Side-chain chemistry of a minibinder for a DUF302 domain-containing protein

The site on this DUF302 domain-containing protein asks a binder to cover hydrophobic helical surface while accommodating acidic and basic side chains and a short polar loop. Any polar group taken out of water needs a new partner. All structures and binding outcomes described here come from computation, not measurement.

Target sequence: MEKPTHRSSMVSIEHVTIPSHHSFEIVKAKLESLLPRIDDGIFTLLRYGETVRALKELESLPTLSIFGFRDHGALLGIAGLRRRAIQYDIGNPLTAAKMSRHHLSTALYAPIRVLLREAENGMAAFEYDRPASTFGQFGDNQVDPVARQLDQDLQAALDAAAS

Starting minibinder, 75 residues: GLRELYIARLEAEKAALVRVVFDLFLYRDRLKAANAAKGNKSKDLARQYRETTAAIQATYRQIEGIERQLKEARA

Backbone model:
Amino acid sequence: MEKPTHRSSMVSIEHVTIPSHHSFEIVKAKLESLLPRIDDGIFTLLRYGETVRALKELESLPTLSIFGFRDHGALLGIAGLRRRAIQYDIGNPLTAAKMSRHHLSTALYAPIRVLLREAENGMAAFEYDRPASTFGQFGDNQVDPVARQLDQDLQAALDAAAS
Amino acid sequence: GLRELYIARLEAEKAALVRVVFDLFLYRDRLKAANAAKGNKSKDLARQYRETTAAIQATYRQIEGIERQLKEARA
Repeated sequence: MEKPTHRSSMVSIEHVTIPSHHSFEIVKAKLESLLPRIDDGIFTLLRYGETVRALKELESLPTLSIFGFRDHGALLGIAGLRRRAIQYDIGNPLTAAKMSRHHLSTALYAPIRVLLREAENGMAAFEYDRPASTFGQFGDNQVDPVARQLDQDLQAALDAAAS
Repeated sequence: GLRELYIARLEAEKAALVRVVFDLFLYRDRLKAANAAKGNKSKDLARQYRETTAAIQATYRQIEGIERQLKEARA
């Protein structure tokens, strides 16, 4: 009987910081106004075999939506550390499928994790790993153009929210 | 049994049609990108985009038919 062997490799990823001249609450409100929250009901439709209804709703989504978030600052607040930080999951399900149908490992990086945090000066900053870099690690020519477009769209949205 | 085989055939047919929709999505994306490269001024590319959208809608109607058959078979 043959035992499985795990593998590991090093990957170089471009990390991006987008600073803002505005407070955390202002940037948070801008981001959430620009990117609507995705409705989980779409995935319920798929589960129950309502594929066309689900596809139509997926087609109607904006370029980017917020899938969810995690408030890292809340746990710090319990300890009295007032450092606001929200981790968002941002993406588009059809865009993700365009990549994963060709290279399933791309699913590891979709939706994209984006951190909004307070900076030292009390203003906000975004941090994220560049989609062209993370999705680009596979060297797949069917993935790379989609990832580059996603990268451009994400950067434009975060720049707008940070302005 | 026979009911499970019928359902499996319907699911395979549905999956094939969904793959057609995904291929049409990609083709339509390419048409949009090509027209954008021309400043969105090509009437021919805009027409092909609309025709591809119509093909997607026609494929949706085929999938909807299979969805009805699946609901009946599973009732």

On binder helix 1, Lys14 meets target Gly49 and Thr51, and Phe25 lies against target Glu59 and Leu94. Binder Asp23, Arg28 and Asp29 pair with target Arg101, Glu59 and Lys98, respectively. On helix 2, Tyr60, Ile63 and Glu64 surround target Val52, while Glu67 and Lys71 reach the loop at target Glu50. Each step mutates the running best, initially this design.

Step 1 combines K14Q, F22W and E67K. Under these mutations, the interface is predicted to become much weaker. Binder Lys14 and Glu67 originally hydrogen-bond to the target stretch from Gly49 to Val52, while Phe22, on helix 1, grazes target Leu55 and Arg101. The variant cannot be placed reliably, and no single mutation can be blamed.

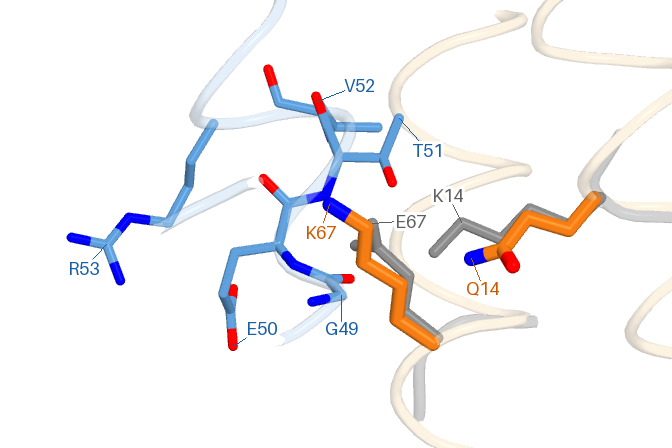
E67K and K14Q laid onto the earlier pose near target Gly49 to Arg53, with old side chains gray, new ones orange and target residues blue. Dashes in these pictures mark polar contacts in a single prediction; some don't hold up in repeat predictions, and the text doesn't count them.

Step 2 combines Y6R, A55Q and K71R. Once they are introduced, the predicted interaction strengthens. Binder positions 6 (helix 1) and 55 (helix 2) have no persistent target contact before or after, and Arg71 inherits the salt bridge to target Glu50. The contacts do not reveal which mutation helps. All three are carried forward.

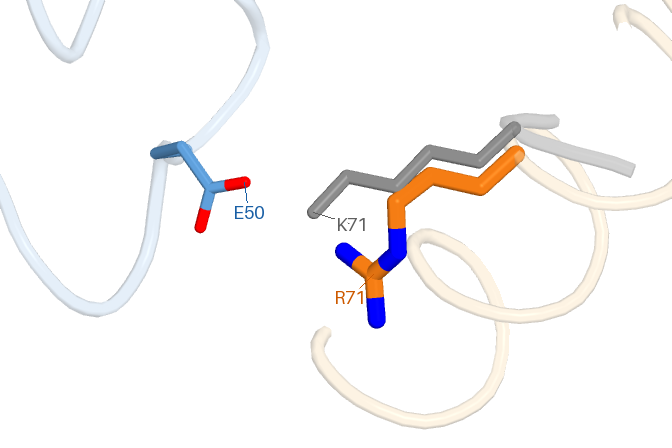
K71R beside target Glu50.

If E64K is introduced, in step 3, binding is expected to weaken greatly. In the running best, binder Glu64 rests against target Val52 and pairs with target Lys56. Lysine keeps the packing but loses the salt bridge, and probably repels its former partner. Binder Lys14 also loses its bond to target Gly49, and binder Arg71 its bridge to target Glu50.

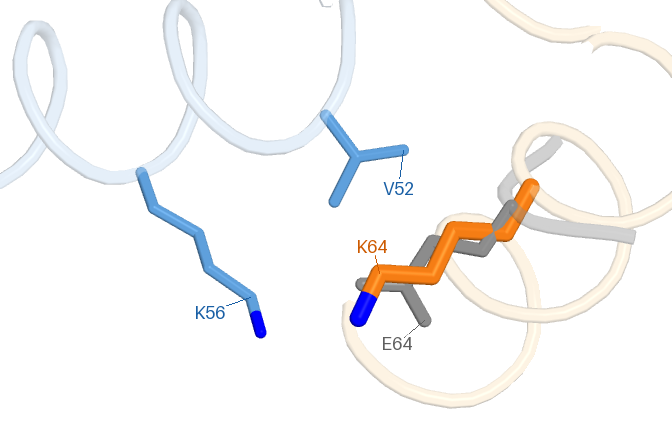
E64K with target Val52 and Lys56.

Under R71I, in step 4, the modelled interface becomes weaker. Isoleucine cannot form a salt bridge with target Glu50 and finds no lasting contact of its own, and binder Glu67 also stops packing against that glutamate. A long, positive side chain at position 71 may help hold helix 2 near the acidic loop.

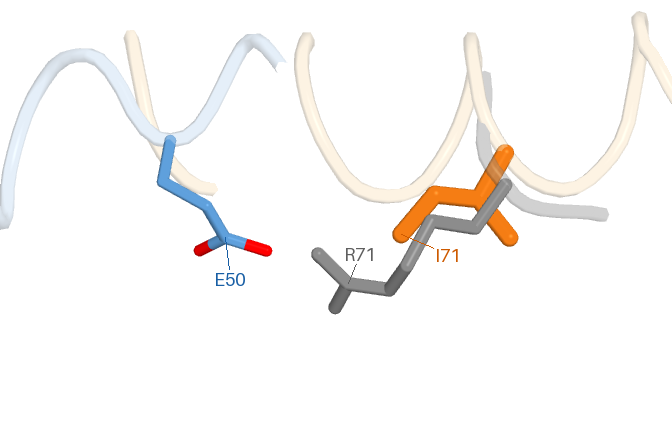
R71I beside target Glu50.

Once K14L is introduced, in step 5, the predicted interaction weakens sharply. The binder lysine hydrogen-bonds to the backbone of target Gly49 and to target Thr51, whereas leucine only brushes the threonine. Packing is both gained and lost elsewhere, but the likely cost is the missing amino group, whose bonds a hydrocarbon cannot replace.

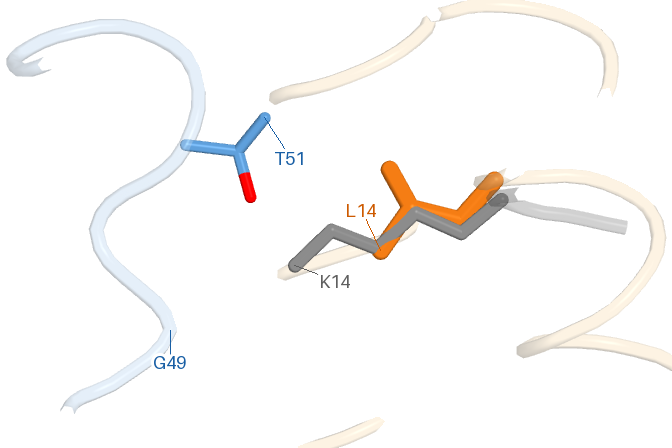
K14L with target Gly49 and Thr51.

If R28Q is introduced, in step 6, binding is predicted to weaken. Binder Arg28 forms a salt bridge with target Glu59, while the shorter, neutral glutamine makes no regular contact. Polarity alone seems insufficient without arginine's reach and charge.

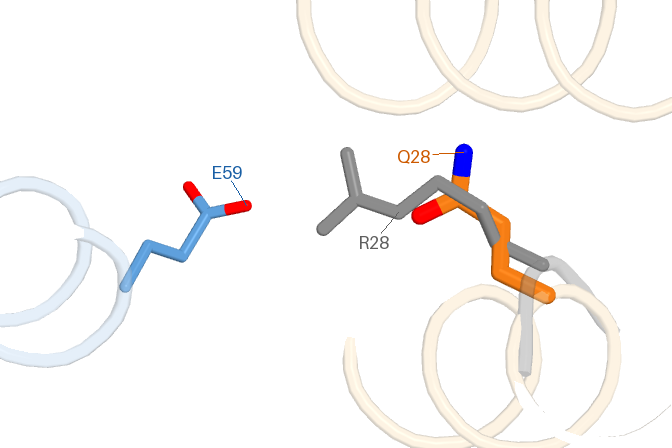
R28Q beside target Glu59.

Under Y27R, in step 7, the computed interface becomes stronger. Neither side chain at this helix 1 position stays in touch with the target, although binder Phe22 gains packing against target Leu55. The effect appears indirect, and the contacts leave its cause open. Arg27 joins the running best.

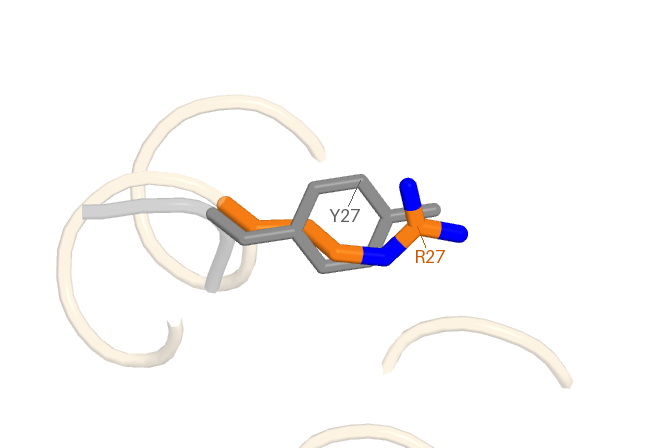
Y27R, with no target residue close enough to be drawn.

Once F22L is introduced, in step 8, the modelled interaction weakens greatly. Binder Phe22 now nestles among target Leu55, Leu94, Ala97, Lys98 and Arg101. Leucine only skims Leu94 and Arg101, and the backbone of binder Arg19 loses a hydrogen bond to that target arginine. Though hydrophobic, leucine is probably too small to span this patch.

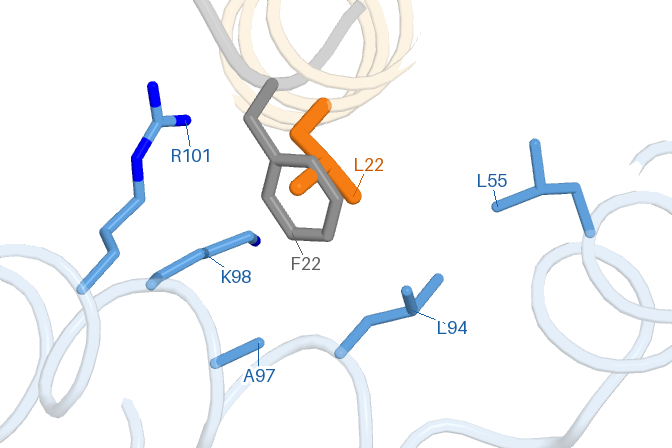
F22L among target Leu55, Leu94, Ala97, Lys98 and Arg101.

If E67R is introduced, in step 9, predicted binding falls steeply. Binder Glu67 sits near the like charge of target Glu50, so a reversal might look attractive. However, it also hydrogen-bonds to the backbone of target Thr51 and Val52. Arginine's side chain cannot accept bonds from backbone amides, which may explain why no dependable bound arrangement emerges.

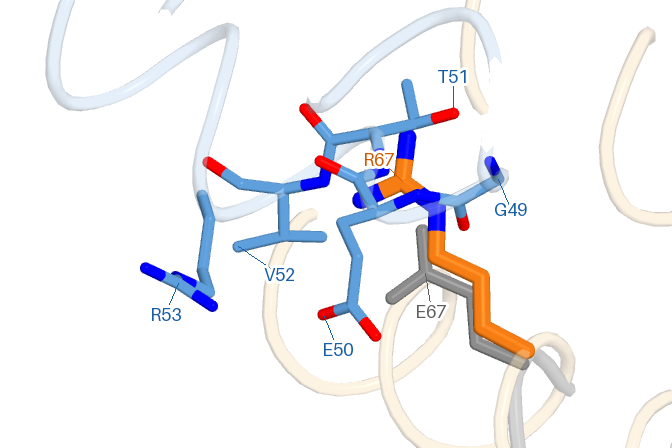
E67R laid onto the earlier pose near target Gly49 to Arg53.

Under F22Q, in step 10, the interface is expected to become much weaker. A polar amide replaces the binder ring lying between target Leu55, Leu94 and Ala97, and the binder's placement becomes uncertain. Glutamine presumably covers this nonpolar surface poorly and is costly to remove from water.

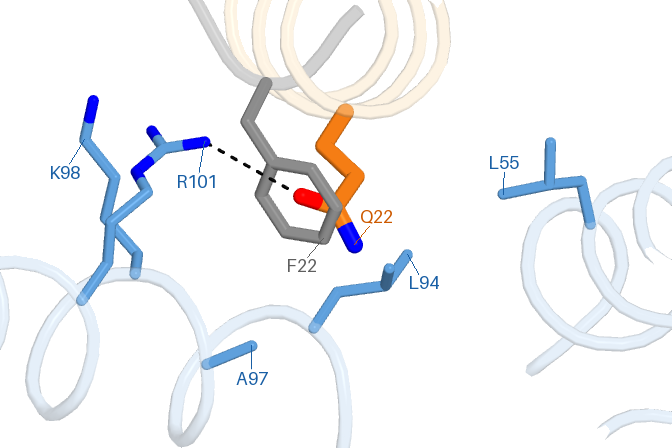
F22Q with target Leu55, Leu94, Ala97, Lys98 and Arg101.

Once F25N is introduced, in step 11, the computed interaction weakens severely. Binder Phe25 lies against target Glu59, Leu94 and Lys98, and the asparagine variant yields no trustworthy complex. Even charged side chains offer carbon stems for a ring to rest on, and a small amide likely forfeits that packing.

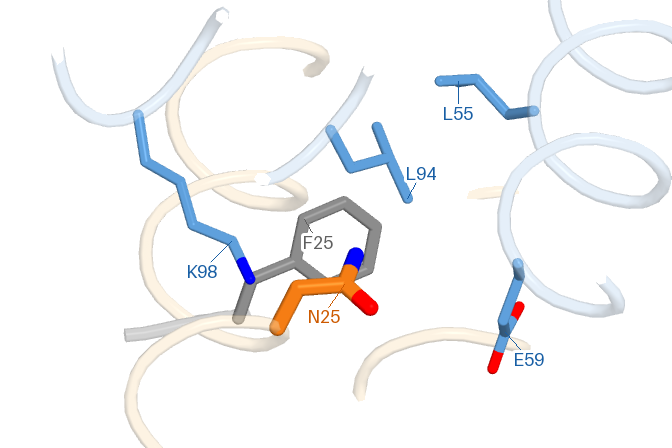
F25N with target Leu55, Glu59, Leu94 and Lys98.

If E67L is introduced, in step 12, binding is predicted to weaken greatly. Leucine removes the like charge near target Glu50 but gives up the backbone bonds to target Thr51 and Val52, leaving only glancing contact. Binder Lys14 also loses its hold on target Gly49 and Thr51, suggesting that Glu67 and Lys14 work as one polar network.

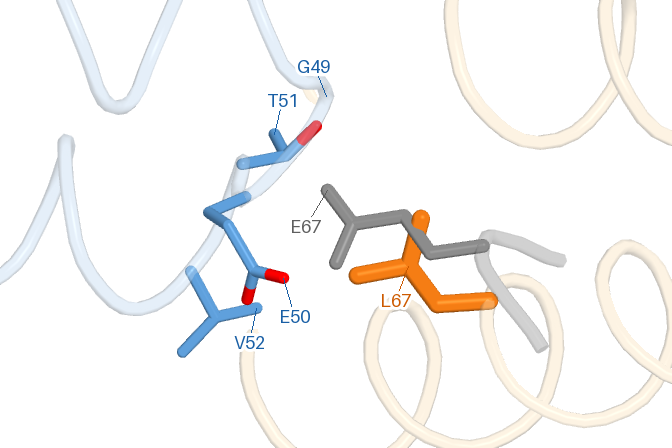
E67L with target Gly49, Glu50, Thr51 and Val52.

Under L26D, in step 13, the predicted interface becomes stronger. Leu26, on binder helix 1, has no consistent target contact, whereas aspartate forms a salt bridge with target Arg101 and a hydrogen bond with target His102. The carboxylate appears to complement this basic edge of the site. Asp26 is carried forward.

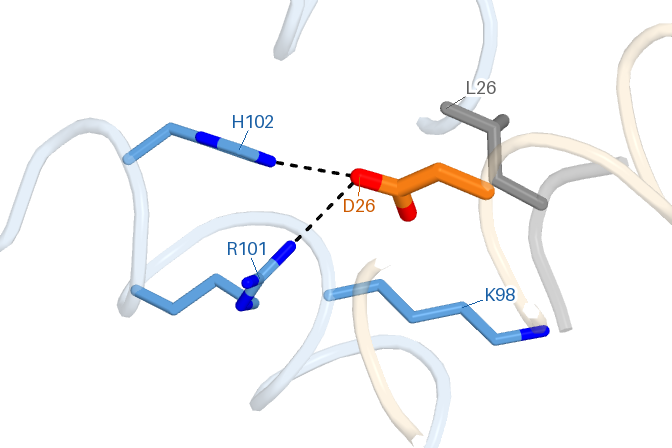
L26D with target Lys98, Arg101 and His102.

Once D29E is introduced, in step 14, the modelled interaction weakens sharply. The salt bridge to target Lys98 survives, but binder Phe22 loses packing against target Leu55 and Leu94, as does binder Phe25 against target Lys98. The extra methylene may preserve the charge pair at the price of unseating the nearby rings.

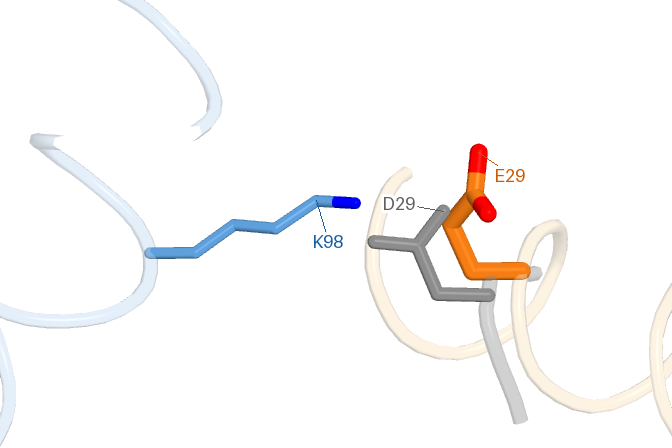
D29E beside target Lys98.

If K14E, V21K and F25L are introduced together, in step 15, binding is expected to weaken greatly. On binder helix 1, they reverse the charge facing target Gly49 and Thr51, add a charge where valine grazes target Leu55, and remove the ring against target Leu94. Each could contribute, but their effects cannot be separated, and the variant has no reliable placement.

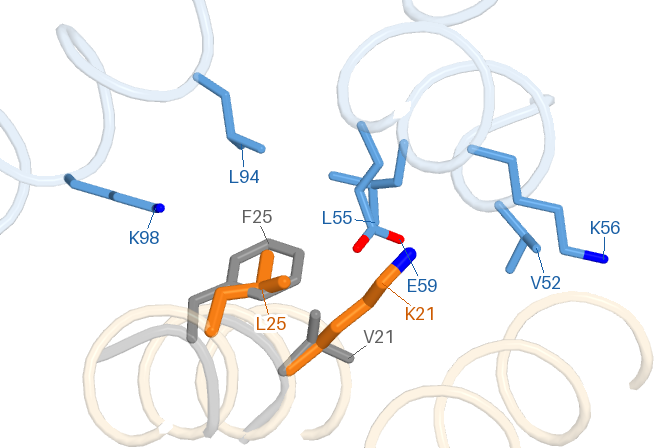
F25L and V21K laid onto the earlier pose near target Val52, Leu55, Lys56, Glu59, Leu94 and Lys98.

Under F25L, Y60N and E67K, in step 16, the computed interface becomes much weaker. Binder Tyr60 normally covers target Val52, Leu55 and Lys56 and hydrogen-bonds to target Glu59. It is replaced along with the binder's Phe25 ring and Glu67 carboxylate, and no convincing complex results. The tyrosine's own share of the loss is unknown.

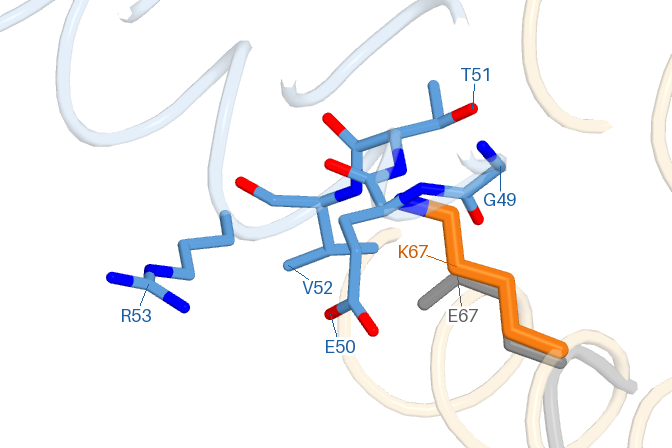
E67K laid onto the earlier pose near target Gly49 to Arg53.

Once F22W is introduced alone, in step 17, the predicted interaction weakens. Tryptophan keeps the phenylalanine's partners and adds target Lys98, but binder Phe25 loses its packing against that lysine, and binder Lys14 its packing against target Thr51. The larger ring fares better than leucine or glutamine, yet seems to fit at other residues' expense.

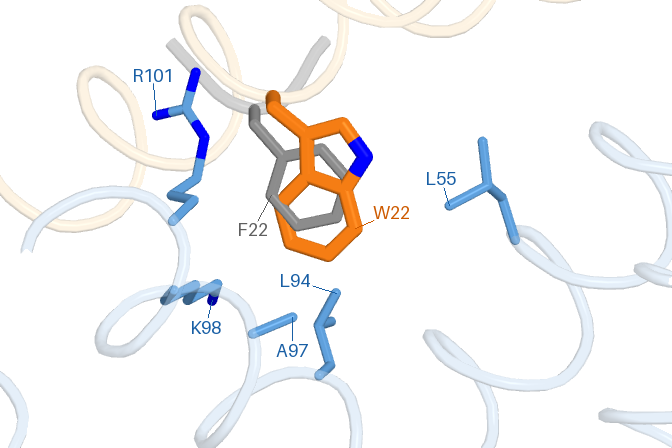
F22W among target Leu55, Leu94, Ala97, Lys98 and Arg101.

The best design overall is that of step 13, which carries Y6R, L26D, Y27R, A55Q and K71R and is predicted to bind much better than the starting design.

Final sequence: GLRELRIARLEAEKAALVRVVFDLFDRRDRLKAANAAKGNKSKDLARQYRETTAQIQATYRQIEGIERQLREARA

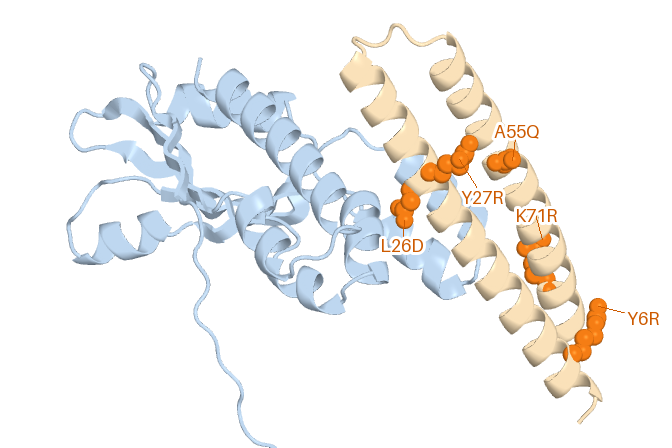
The whole final complex, with the target pale blue, the binder pale orange and side chains that differ from the start as orange spheres.

For this target, the predictions favor an aromatic center bordered by closely fitted polar groups. Binder Phe22 and Phe25 cover the surface around target Leu55, Leu94 and Ala97. At position 22, phenylalanine outperforms the smaller, polar and larger replacements tried. Binder Asp23, Asp26 and Asp29 meet the target's basic edge of Lys98, Arg101 and His102, while binder Arg28 and Glu64 complement target Glu59 and Lys56. The target stretch from Gly49 to Val52 is best served by a donor, Lys14, and an acceptor, Glu67.

Binder Tyr60 and Ile63 add packing on target Val52, although neither they nor Asp23 are tested alone. Arginine is favored over isoleucine at binder position 71, though its salt bridge is not among the final design's persistent contacts, and over tyrosine at 27 without direct contact. The predictions argue against shrinking the central rings, removing or reversing paired charges, lengthening Asp29, or sacrificing Glu67's bonds to the target backbone to relieve an apparent charge repulsion.